The starting design is a 118-residue nanobody modelled against a DUF2922 domain-containing protein from Lacticaseibacillus. All three of its CDR loops rest on a largely hydrophobic surface.

Target sequence: MNNYVISLVYTNGANVKNTFRISGLTKEITEINALQALQQLPEIGGFVDATGEALFVNPIEADVTQTIKTIYKL

Starting nanobody: QVQLQESGGGLVQAGGSLRLSCAASGTSFKPVFMGWYRQAPGKERELVAGILDEDYISYADSVKSRFTISRDNAKNTVYLQMNSLKPEDTAVYYCAALVFTGGPIFYWGQGTQVTVSS

The predicted pose of the binder on its target:
């Protein structure tokens, strides 16, 4: 069973990195789908931290990580 | 295959309260985003309130302090508590969810009518 994590990386207007992770995914993530996610998240709009600072200003990259877990039992 | 089921709409007098609920089914994945949009006759659909994973929250300016969004991740359910309702809050309210499996898919509920009489 394959597990995927996608990390969507942004900066705010002060060039500070902000990373949003989506984990627990079992389907392969294509380049097209990863870039769609990177573009779609900011377009939902209005997301800020607890102080009111915008979270997703400049899209930087989408990182996809695949993890393969093998379990051996006695 | 994801289905969004809204409940809690209805008719209420100005100054009253309603609580909307929306449950997501048909997926083993927690939705990345859940939120509420509304559309009044002759207007475009607008985001009312939304929760992004880890409790990042958005509210429309017109509902801030009167409405509260919350989420129960164990039930994949989002709630909208609407207090101090005004006639201008009259609209069809739609639940929405962003689900990511192999890619992002945005799902919509059927909508629930909220009518605020003066």
């Amino acid at each position: 069973m394959n597990n995927y994590v996608i990390s969507l990386v942004y900066t705010n207007g002060a060039n500070v990195k902000n990373t949003f992770r989506i984990s627990g995914l079992t389907k392969e993530i294509t380049e097209i789908n990863a870039l769609q996610a990177l573009q779609q998240l900011p377009e939902i709009g209005g997301f800020v931290d607890a102080t009111g600072e915008a979270l997703f200003v400049n899209p930087i990259e989408a990182d996809v990580t695949q993890t393969i877990k093998t379990i051996y039992k006695l | 295959q994801v289905q969004l089921q809204e409940s809690g709409g209805g008719l209420v007098q100005a100054g009253g309260s309603l609580r909307l609920s929306c449950a997501a089914s048909g997926t083993s994945f927690k939705p990345v985003f859940m939120g509420w949009y509304r559309q009044a006759p002759g207007k475009e659909r607008e985001l009312v309130a939304g929760i992004l994973d880890e409790d990042y929250i958005s509210y429309a300016d017109s509902v801030k302090s009167r409405f509260t969004i919350s989420r129960d991740n164990a039930k994949n359910t989002v709630y909208l508590q609407m207090n101090s309702l005004k006639p201008e809050d009259t609209a069809v309210y739609y639940c929405a969810a962003l689900v990511f499996t192999g890619g992002p898919i945005f799902y919509w509920g059927q909508g629930t009518q909220v009518t605020v009489s003066s």

Numbering is sequential along each chain and follows no antibody scheme. All structures and binding effects here are computed; none are measured.

In CDR1, binder Phe29 meets target Leu25, Val32 lies against target Phe20 and Ile22, and Phe33 covers target Ile44 and Phe47. In CDR2, Leu52 nestles among target Phe20, Leu41, Phe47 and Phe56, Asp53 touches target Phe20, Tyr56 leans on target Phe47 and Leu55, and Ser58 hydrogen-bonds to the backbone of target Gly46. In CDR3, Phe100 sits among target Ile6, Ile22, Leu25, Ile29 and Ala37, while Gly102 and Pro104 follow a target helix. Each candidate is built from and compared with the working design, the best so far.

## Candidate 1: G102D

Does G102D weaken predicted binding? No, it strengthens it. Binder Gly102 makes a backbone hydrogen bond to target Asn33. Aspartate keeps that bond and also reaches target Lys27, whose positive charge plausibly suits an acidic neighbour. The swap joins the working design.

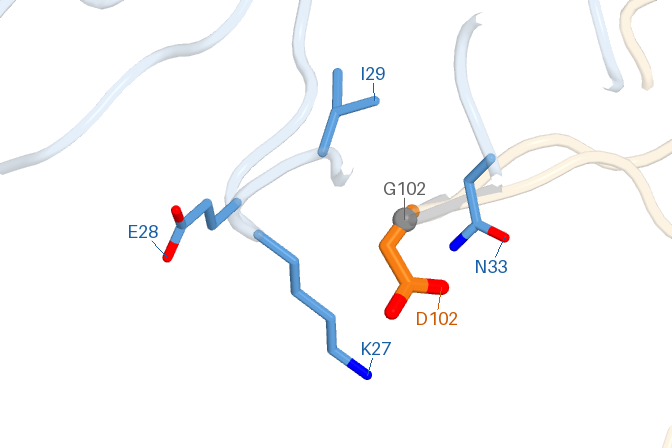
G102D near target Lys27 and Asn33, with the old residue gray, the new one orange and target residues blue. These views use one predicted model apiece and draw its polar contacts as dashes; the text counts only contacts that most of the models share.

## Candidate 2: I51Y+P104V

Would I51Y+P104V help or hurt the modelled interaction? It hurts, and neither swap is kept. Binder position 51 only grazes target Phe47 with either side chain. Val104 retains proline's contacts with target Gln36, Ala37 and Gln40, adding target Asn33 and a backbone hydrogen bond to Gln36. However, binder Asp102 loses target Lys27, which may offset those additions.

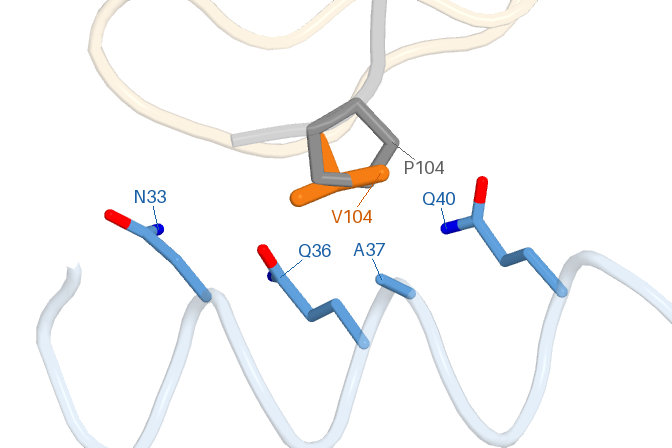
P104V beside target Asn33, Gln36, Ala37 and Gln40.

## Candidate 3: V32S+T101H

Is V32S+T101H an improvement over the working design? No, it is predicted to be a large step backward. Binder Val32 lies on target Phe20 and Ile22, whereas Thr101 just brushes target Leu25. The variant cannot be placed reliably, so its contacts are unknown. Small, polar serine probably suits that greasy patch poorly, though histidine may contribute.

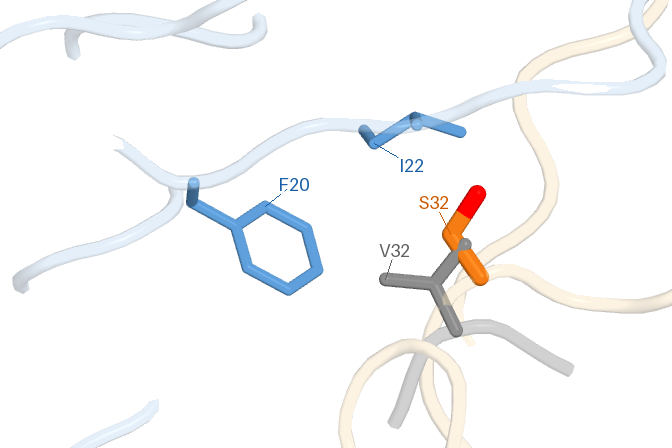
V32S beside target Phe20 and Ile22.

## Candidate 4: Y56I+S58F

Is Y56I+S58F a gain or a loss for predicted binding? Seemingly a heavy loss, with no dependable binding arrangement. In the working design, binder Tyr56 spans target Phe20, Phe47, Leu55 and Phe56, and binder Ser58 bonds to the backbone of target Gly46. Isoleucine lacks the broad ring, while phenylalanine replaces a small hydrogen-bonding group with bulk. Either could be costly.

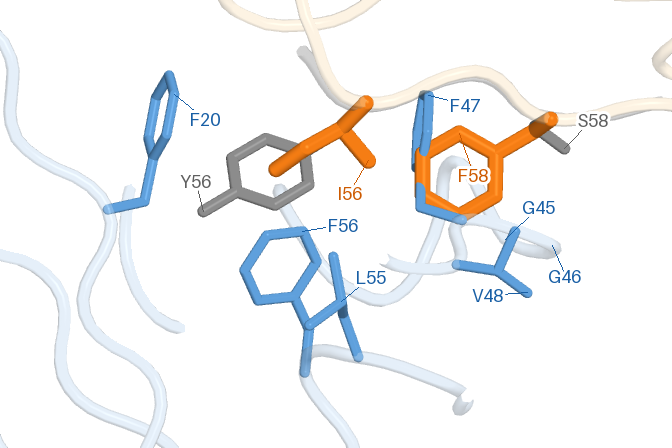
Y56I+S58F laid onto the working design's pose, near target Phe20, Gly46, Phe47, Leu55 and Phe56.

## Candidate 5: L52P+T101G

What impact does L52P+T101G have on binding strength? Predicted strength falls sharply, and no convincing complex emerges. Binder Leu52 fills the space among target Phe20, Leu41, Phe47 and Phe56. Proline is shorter and may distort CDR2, while glycine at the lightly engaged position 101 could loosen CDR3.

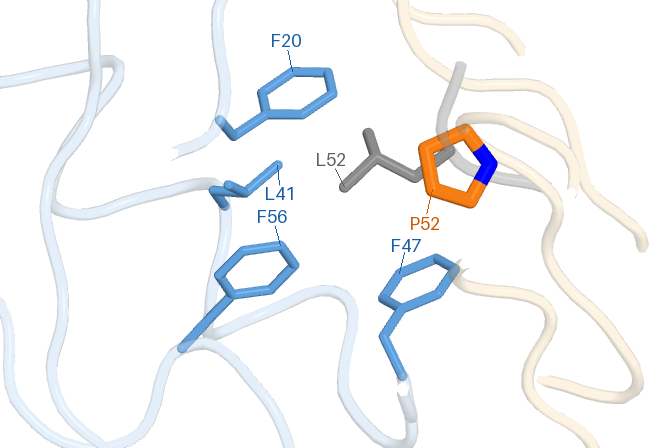
L52P laid onto the working design's pose, among target Phe20, Leu41, Phe47 and Phe56.

## Candidate 6: F33S+D55G

Does F33S+D55G weaken computed binding? Yes, severely, leaving the nanobody's placement uncertain. Serine removes the binder ring that covers target Ile44 and Phe47, a plausible source of damage. Binder Asp55 has no consistent target contact, but glycine there could alter the loop, so the two effects cannot be separated.

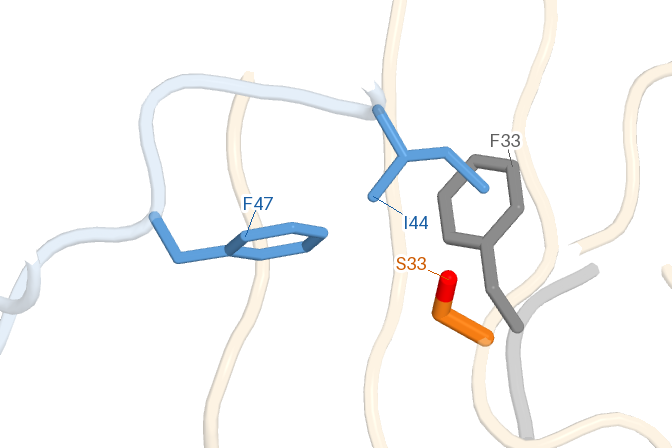
F33S beside target Ile44 and Phe47.

## Candidate 7: P104V

Would P104V alone help or hurt? It is predicted to hurt. Valine touches target Asn33, Gln36 and Ala37, giving up proline's contact with target Gln40. Binder Asp102 gains a salt bridge to target Lys27 but loses its hydrogen bond to target Asn33. Binder Phe100 and Asp53 also part from target Ile29 and Phe20, respectively, suggesting that the swap shifts how the loops sit.

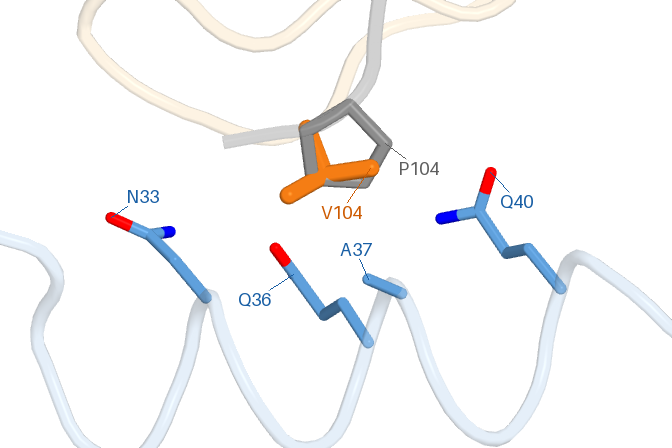
P104V next to target Asn33, Gln36, Ala37 and Gln40.

## Candidate 8: F33M

Is F33M an improvement for binding the target? No, the prediction is a step backward. Binder Phe33 touches both target Ile44 and Phe47, while methionine holds only Ile44. Hydrophobic character alone seems insufficient here, and a flat, rigid ring may fit better than a flexible chain.

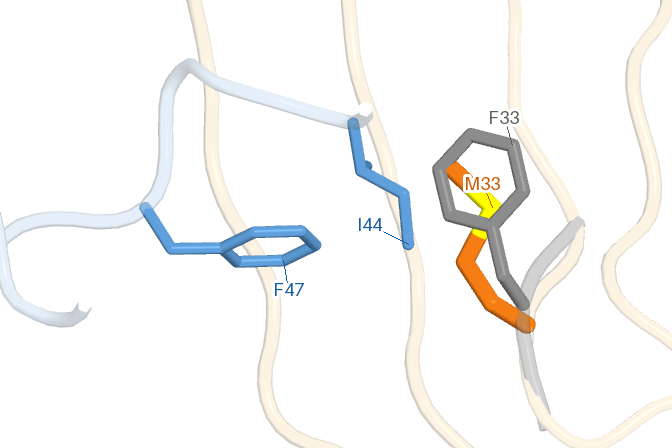
F33M beside target Ile44 and Phe47.

## Candidate 9: F33Y+L52I

Would you call F33Y+L52I a gain or a loss? Seemingly a large loss in predicted binding, with no trustworthy structure to inspect. Binder Phe33 and Leu52 both press against target Phe47. Tyrosine adds a hydroxyl, and isoleucine branches closer to the backbone than leucine. The patch may demand a precise fit, though neither swap can be singled out.

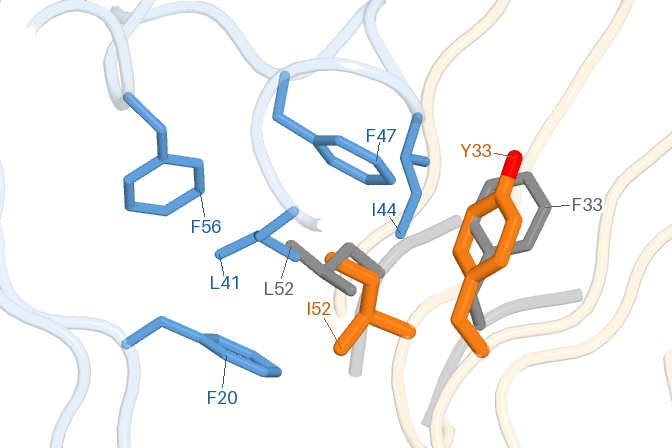
F33Y+L52I among target Phe20, Leu41, Ile44, Phe47 and Phe56.

## Candidate 10: G103N

How does G103N affect binding strength? Computed strength decreases. Binder Gly103 skims target Asn33. Asparagine skims both it and target Gln36, and binder Asp102 gains a salt bridge to target Lys27. These contacts do not explain the decline; perhaps the loop benefits from glycine's backbone freedom.

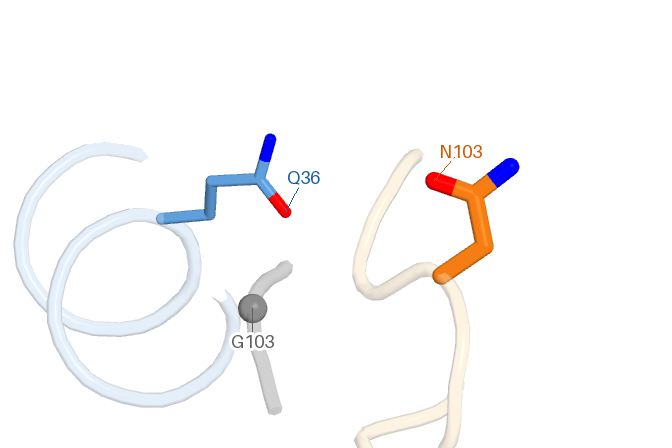
G103N near target Gln36, with the earlier binder laid onto the new pose.

## Candidate 11: F106M

Does F106M weaken binding? No, predicted binding looks essentially unaffected. Binder Phe106, in CDR3, rests on target Ile44 in the working design, whereas methionine scarcely reaches it. That contact appears to contribute little. Without a gain, phenylalanine stays.

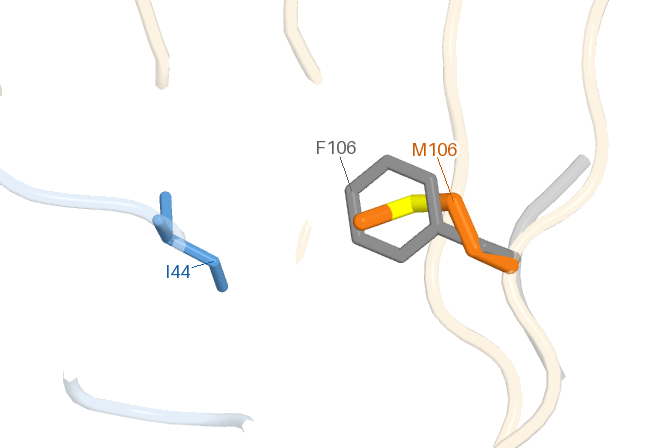
F106M beside target Ile44.

## Candidate 12: D102F

Would D102F help or hurt the modelled interaction? It hurts. Phenylalanine still lies against target Lys27, but the binder's backbone hydrogen bond to target Asn33 disappears. The negative charge goes too, so merely touching the lysine seems a poor substitute for what aspartate offers.

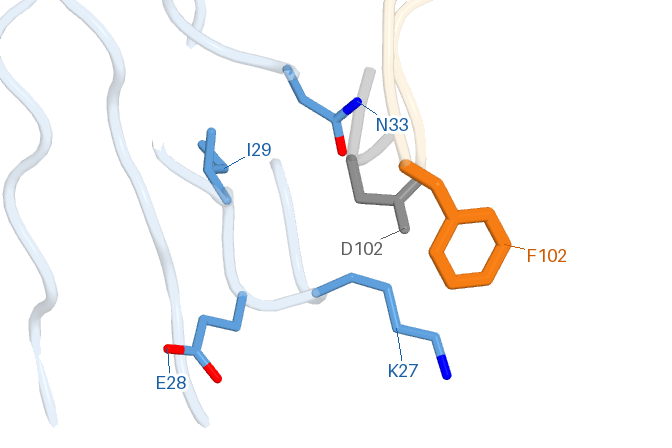
D102F near target Lys27, Glu28, Ile29 and Asn33.

## Candidate 13: L52M

Does L52M improve on the working design? No, it is a predicted step backward. Methionine keeps leucine's contacts with target Phe20, Leu41 and Phe47 but trades target Phe56 for Ile44. Binder Asp53 also loses target Phe20. Leucine's forked tip probably matches this hollow better than an unbranched chain.

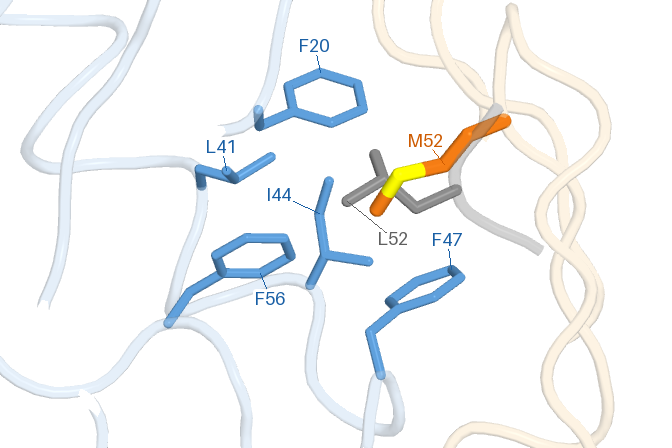
L52M among target Phe20, Leu41, Ile44, Phe47 and Phe56.

## Candidate 14: G50T

In your view, is G50T a gain or a loss? Seemingly a major loss for computed binding, with no settled placement on the target. Binder Gly50 makes only glancing contact with target Phe47. Its value may lie in leaving room, since a branched threonine could crowd that ring or nearby binder side chains.

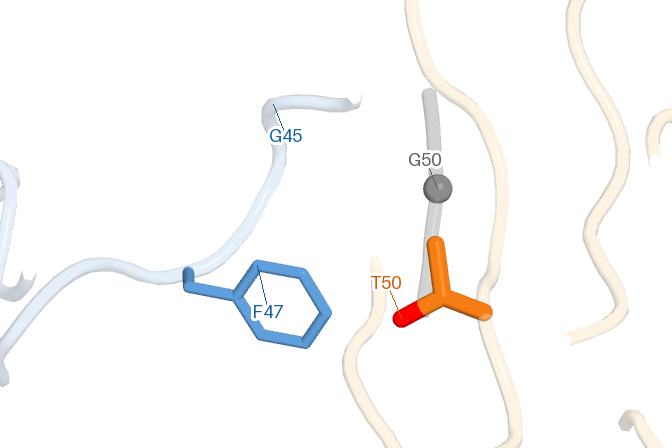
G50T near target Gly45 and Phe47.

## Candidate 15: I57D+S58D

What does I57D+S58D do to binding strength? Predicted strength drops steeply, and the new contacts cannot be read reliably. Binder Ile57 grazes target Phe47, while binder Ser58 fits against target Gly46 and Phe47. Adjacent negative charges are probably unwelcome beside this ring, and aspartate cannot normally donate a side-chain hydrogen bond as serine can.

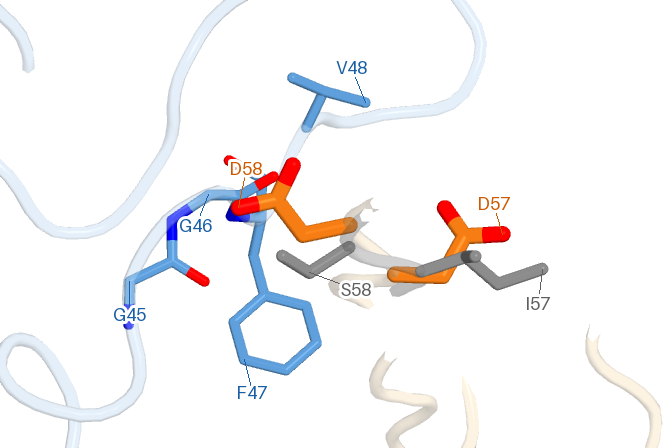
I57D+S58D laid onto the working design's pose, near target Gly45, Gly46, Phe47 and Val48.

## Candidate 16: D102L

Does D102L weaken predicted binding? Yes, it does. Leucine gives up aspartate's contact with target Lys27, and the backbone hydrogen bond to target Asn33 fades to a light touch. Together with D102F, this suggests that the site prefers an acidic side chain to a hydrophobic one.

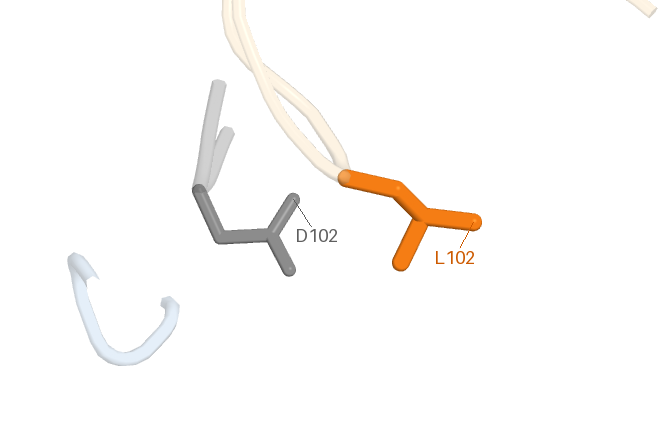
D102L with the earlier binder laid onto the new pose and no target residue close enough to draw.

## Candidate 17: V32I+P104V

Would V32I+P104V help or hurt the interaction? It is predicted to help, and both swaps join G102D in the working design. Binder Ile32 keeps valine's contact with target Ile22 but leaves target Phe20. Binder Val104 stays on target Gln36 and Ala37, adds target Asn33, and replaces proline's packing against target Gln40 with a backbone hydrogen bond.

Elsewhere, binder Lys30 settles onto target Ile22 and Leu25, and binder Tyr56 hydrogen-bonds to the backbone of target Thr19. Binder Phe100 leaves target Ile22 and Ile29, and binder Asp102 loses its close packing with target Lys27. Since P104V alone fares worse, V32I makes the difference in this pairing, perhaps by reseating the loops. Whether it would help alone is unknown.

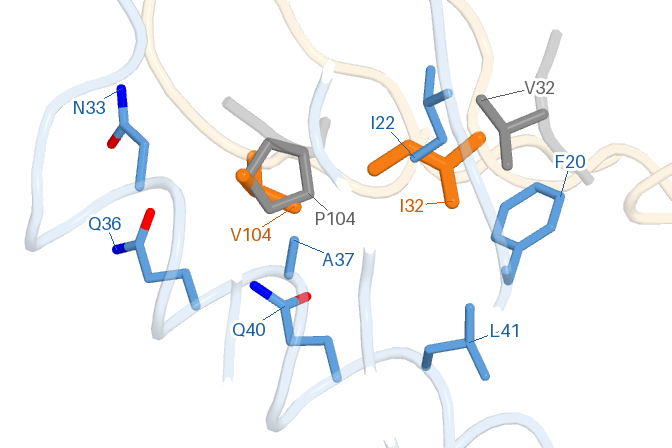
V32I+P104V with target Phe20, Ile22, Asn33, Gln36, Ala37 and Gln40.

## Candidate 18: F33M

Is F33M an improvement on this updated working design? No, it is a large step backward in predicted binding. Methionine retains target Ile44 and Phe47 this time, and binder Leu47 and Phe106 pick up target Gly46 and Ile44, respectively. Yet binder Lys30 slips off target Ile22 and Leu25, and binder Leu52 loses target Leu41. The ring at position 33 may therefore help position the wider interface.

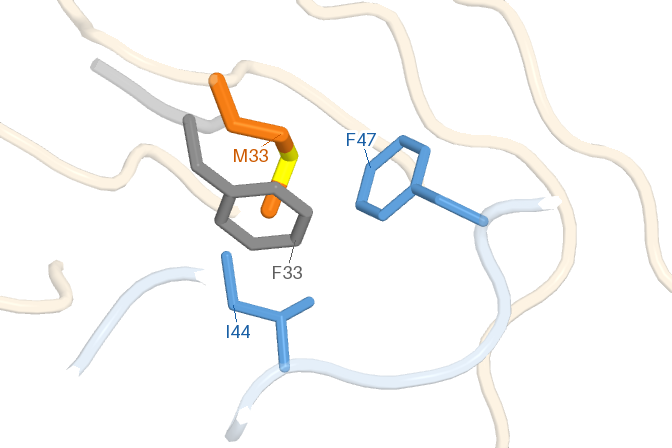
F33M next to target Ile44 and Phe47.

## Candidate 19: K30T+F33M

Is K30T+F33M a gain or a loss for binding? Seemingly a large loss, as computed. Binder Lys30 lies along target Ile22 and Leu25 and hydrogen-bonds to the backbone of target Ser23; threonine retains only Leu25. Binder Met33 and Tyr56 both lose target Phe47, binder Asp53 leaves target Phe20, and binder Val104 loses its bond to target Gln40. F33M alone already does great harm, so the cost of K30T is unclear.

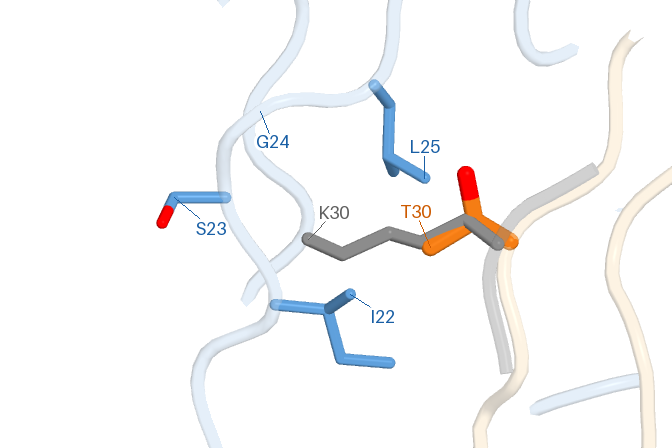
K30T near target Ile22, Ser23, Gly24 and Leu25.

## The final design

The best design overall is candidate 17, carrying V32I+G102D+P104V. Its predicted binding is far better than the starting design's, and its interface is modelled with moderate confidence. In that model, binder Asp102 forms a salt bridge with target Lys27.

Final nanobody: QVQLQESGGGLVQAGGSLRLSCAASGTSFKPIFMGWYRQAPGKERELVAGILDEDYISYADSVKSRFTISRDNAKNTVYLQMNSLKPEDTAVYYCAALVFTDGVIFYWGQGTQVTVSS

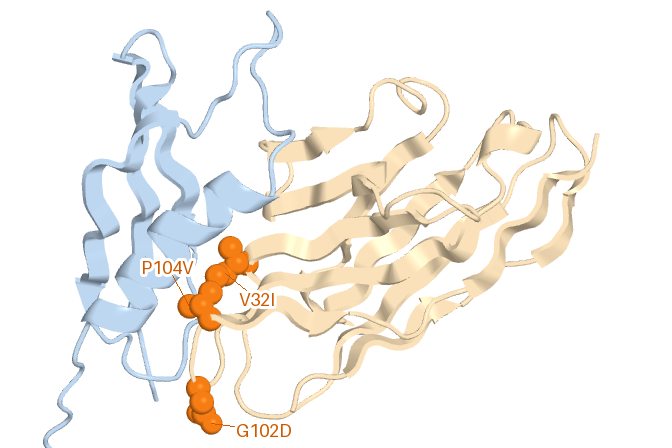
The whole final complex, with the target pale blue, the binder pale orange and side chains that differ from the start as orange spheres.

## What this target wants

The predictions favor a closely fitted hydrophobic core around target Phe20, Leu41, Ile44, Phe47 and Phe56. On the binder, that means phenylalanine at 33, leucine at 52 and glycine leaving room at 50. An aromatic Tyr56 and a small Ser58 add hydrogen bonds to the target backbone, although the evidence for them comes from changing both together.

Around that core, the predictions favor an acidic binder residue at 102 near target Lys27, glycine at 103, and the branched hydrophobic pair Ile32 and Val104. Binder Lys30 and Phe100 cover the patch around target Leu25, though no candidate isolates their contributions. Binder position 106 tolerates methionine.

The predictions disfavor methionine at binder positions 33 and 52, added bulk at 50, hydrophobic replacements for Asp102, and Val104 without Ile32. Small polar residues at 32 or 33 and acids at 57 and 58 also look risky, on evidence from paired swaps only. Near target Phe47, side-chain shape appears to matter as well as hydrophobic character.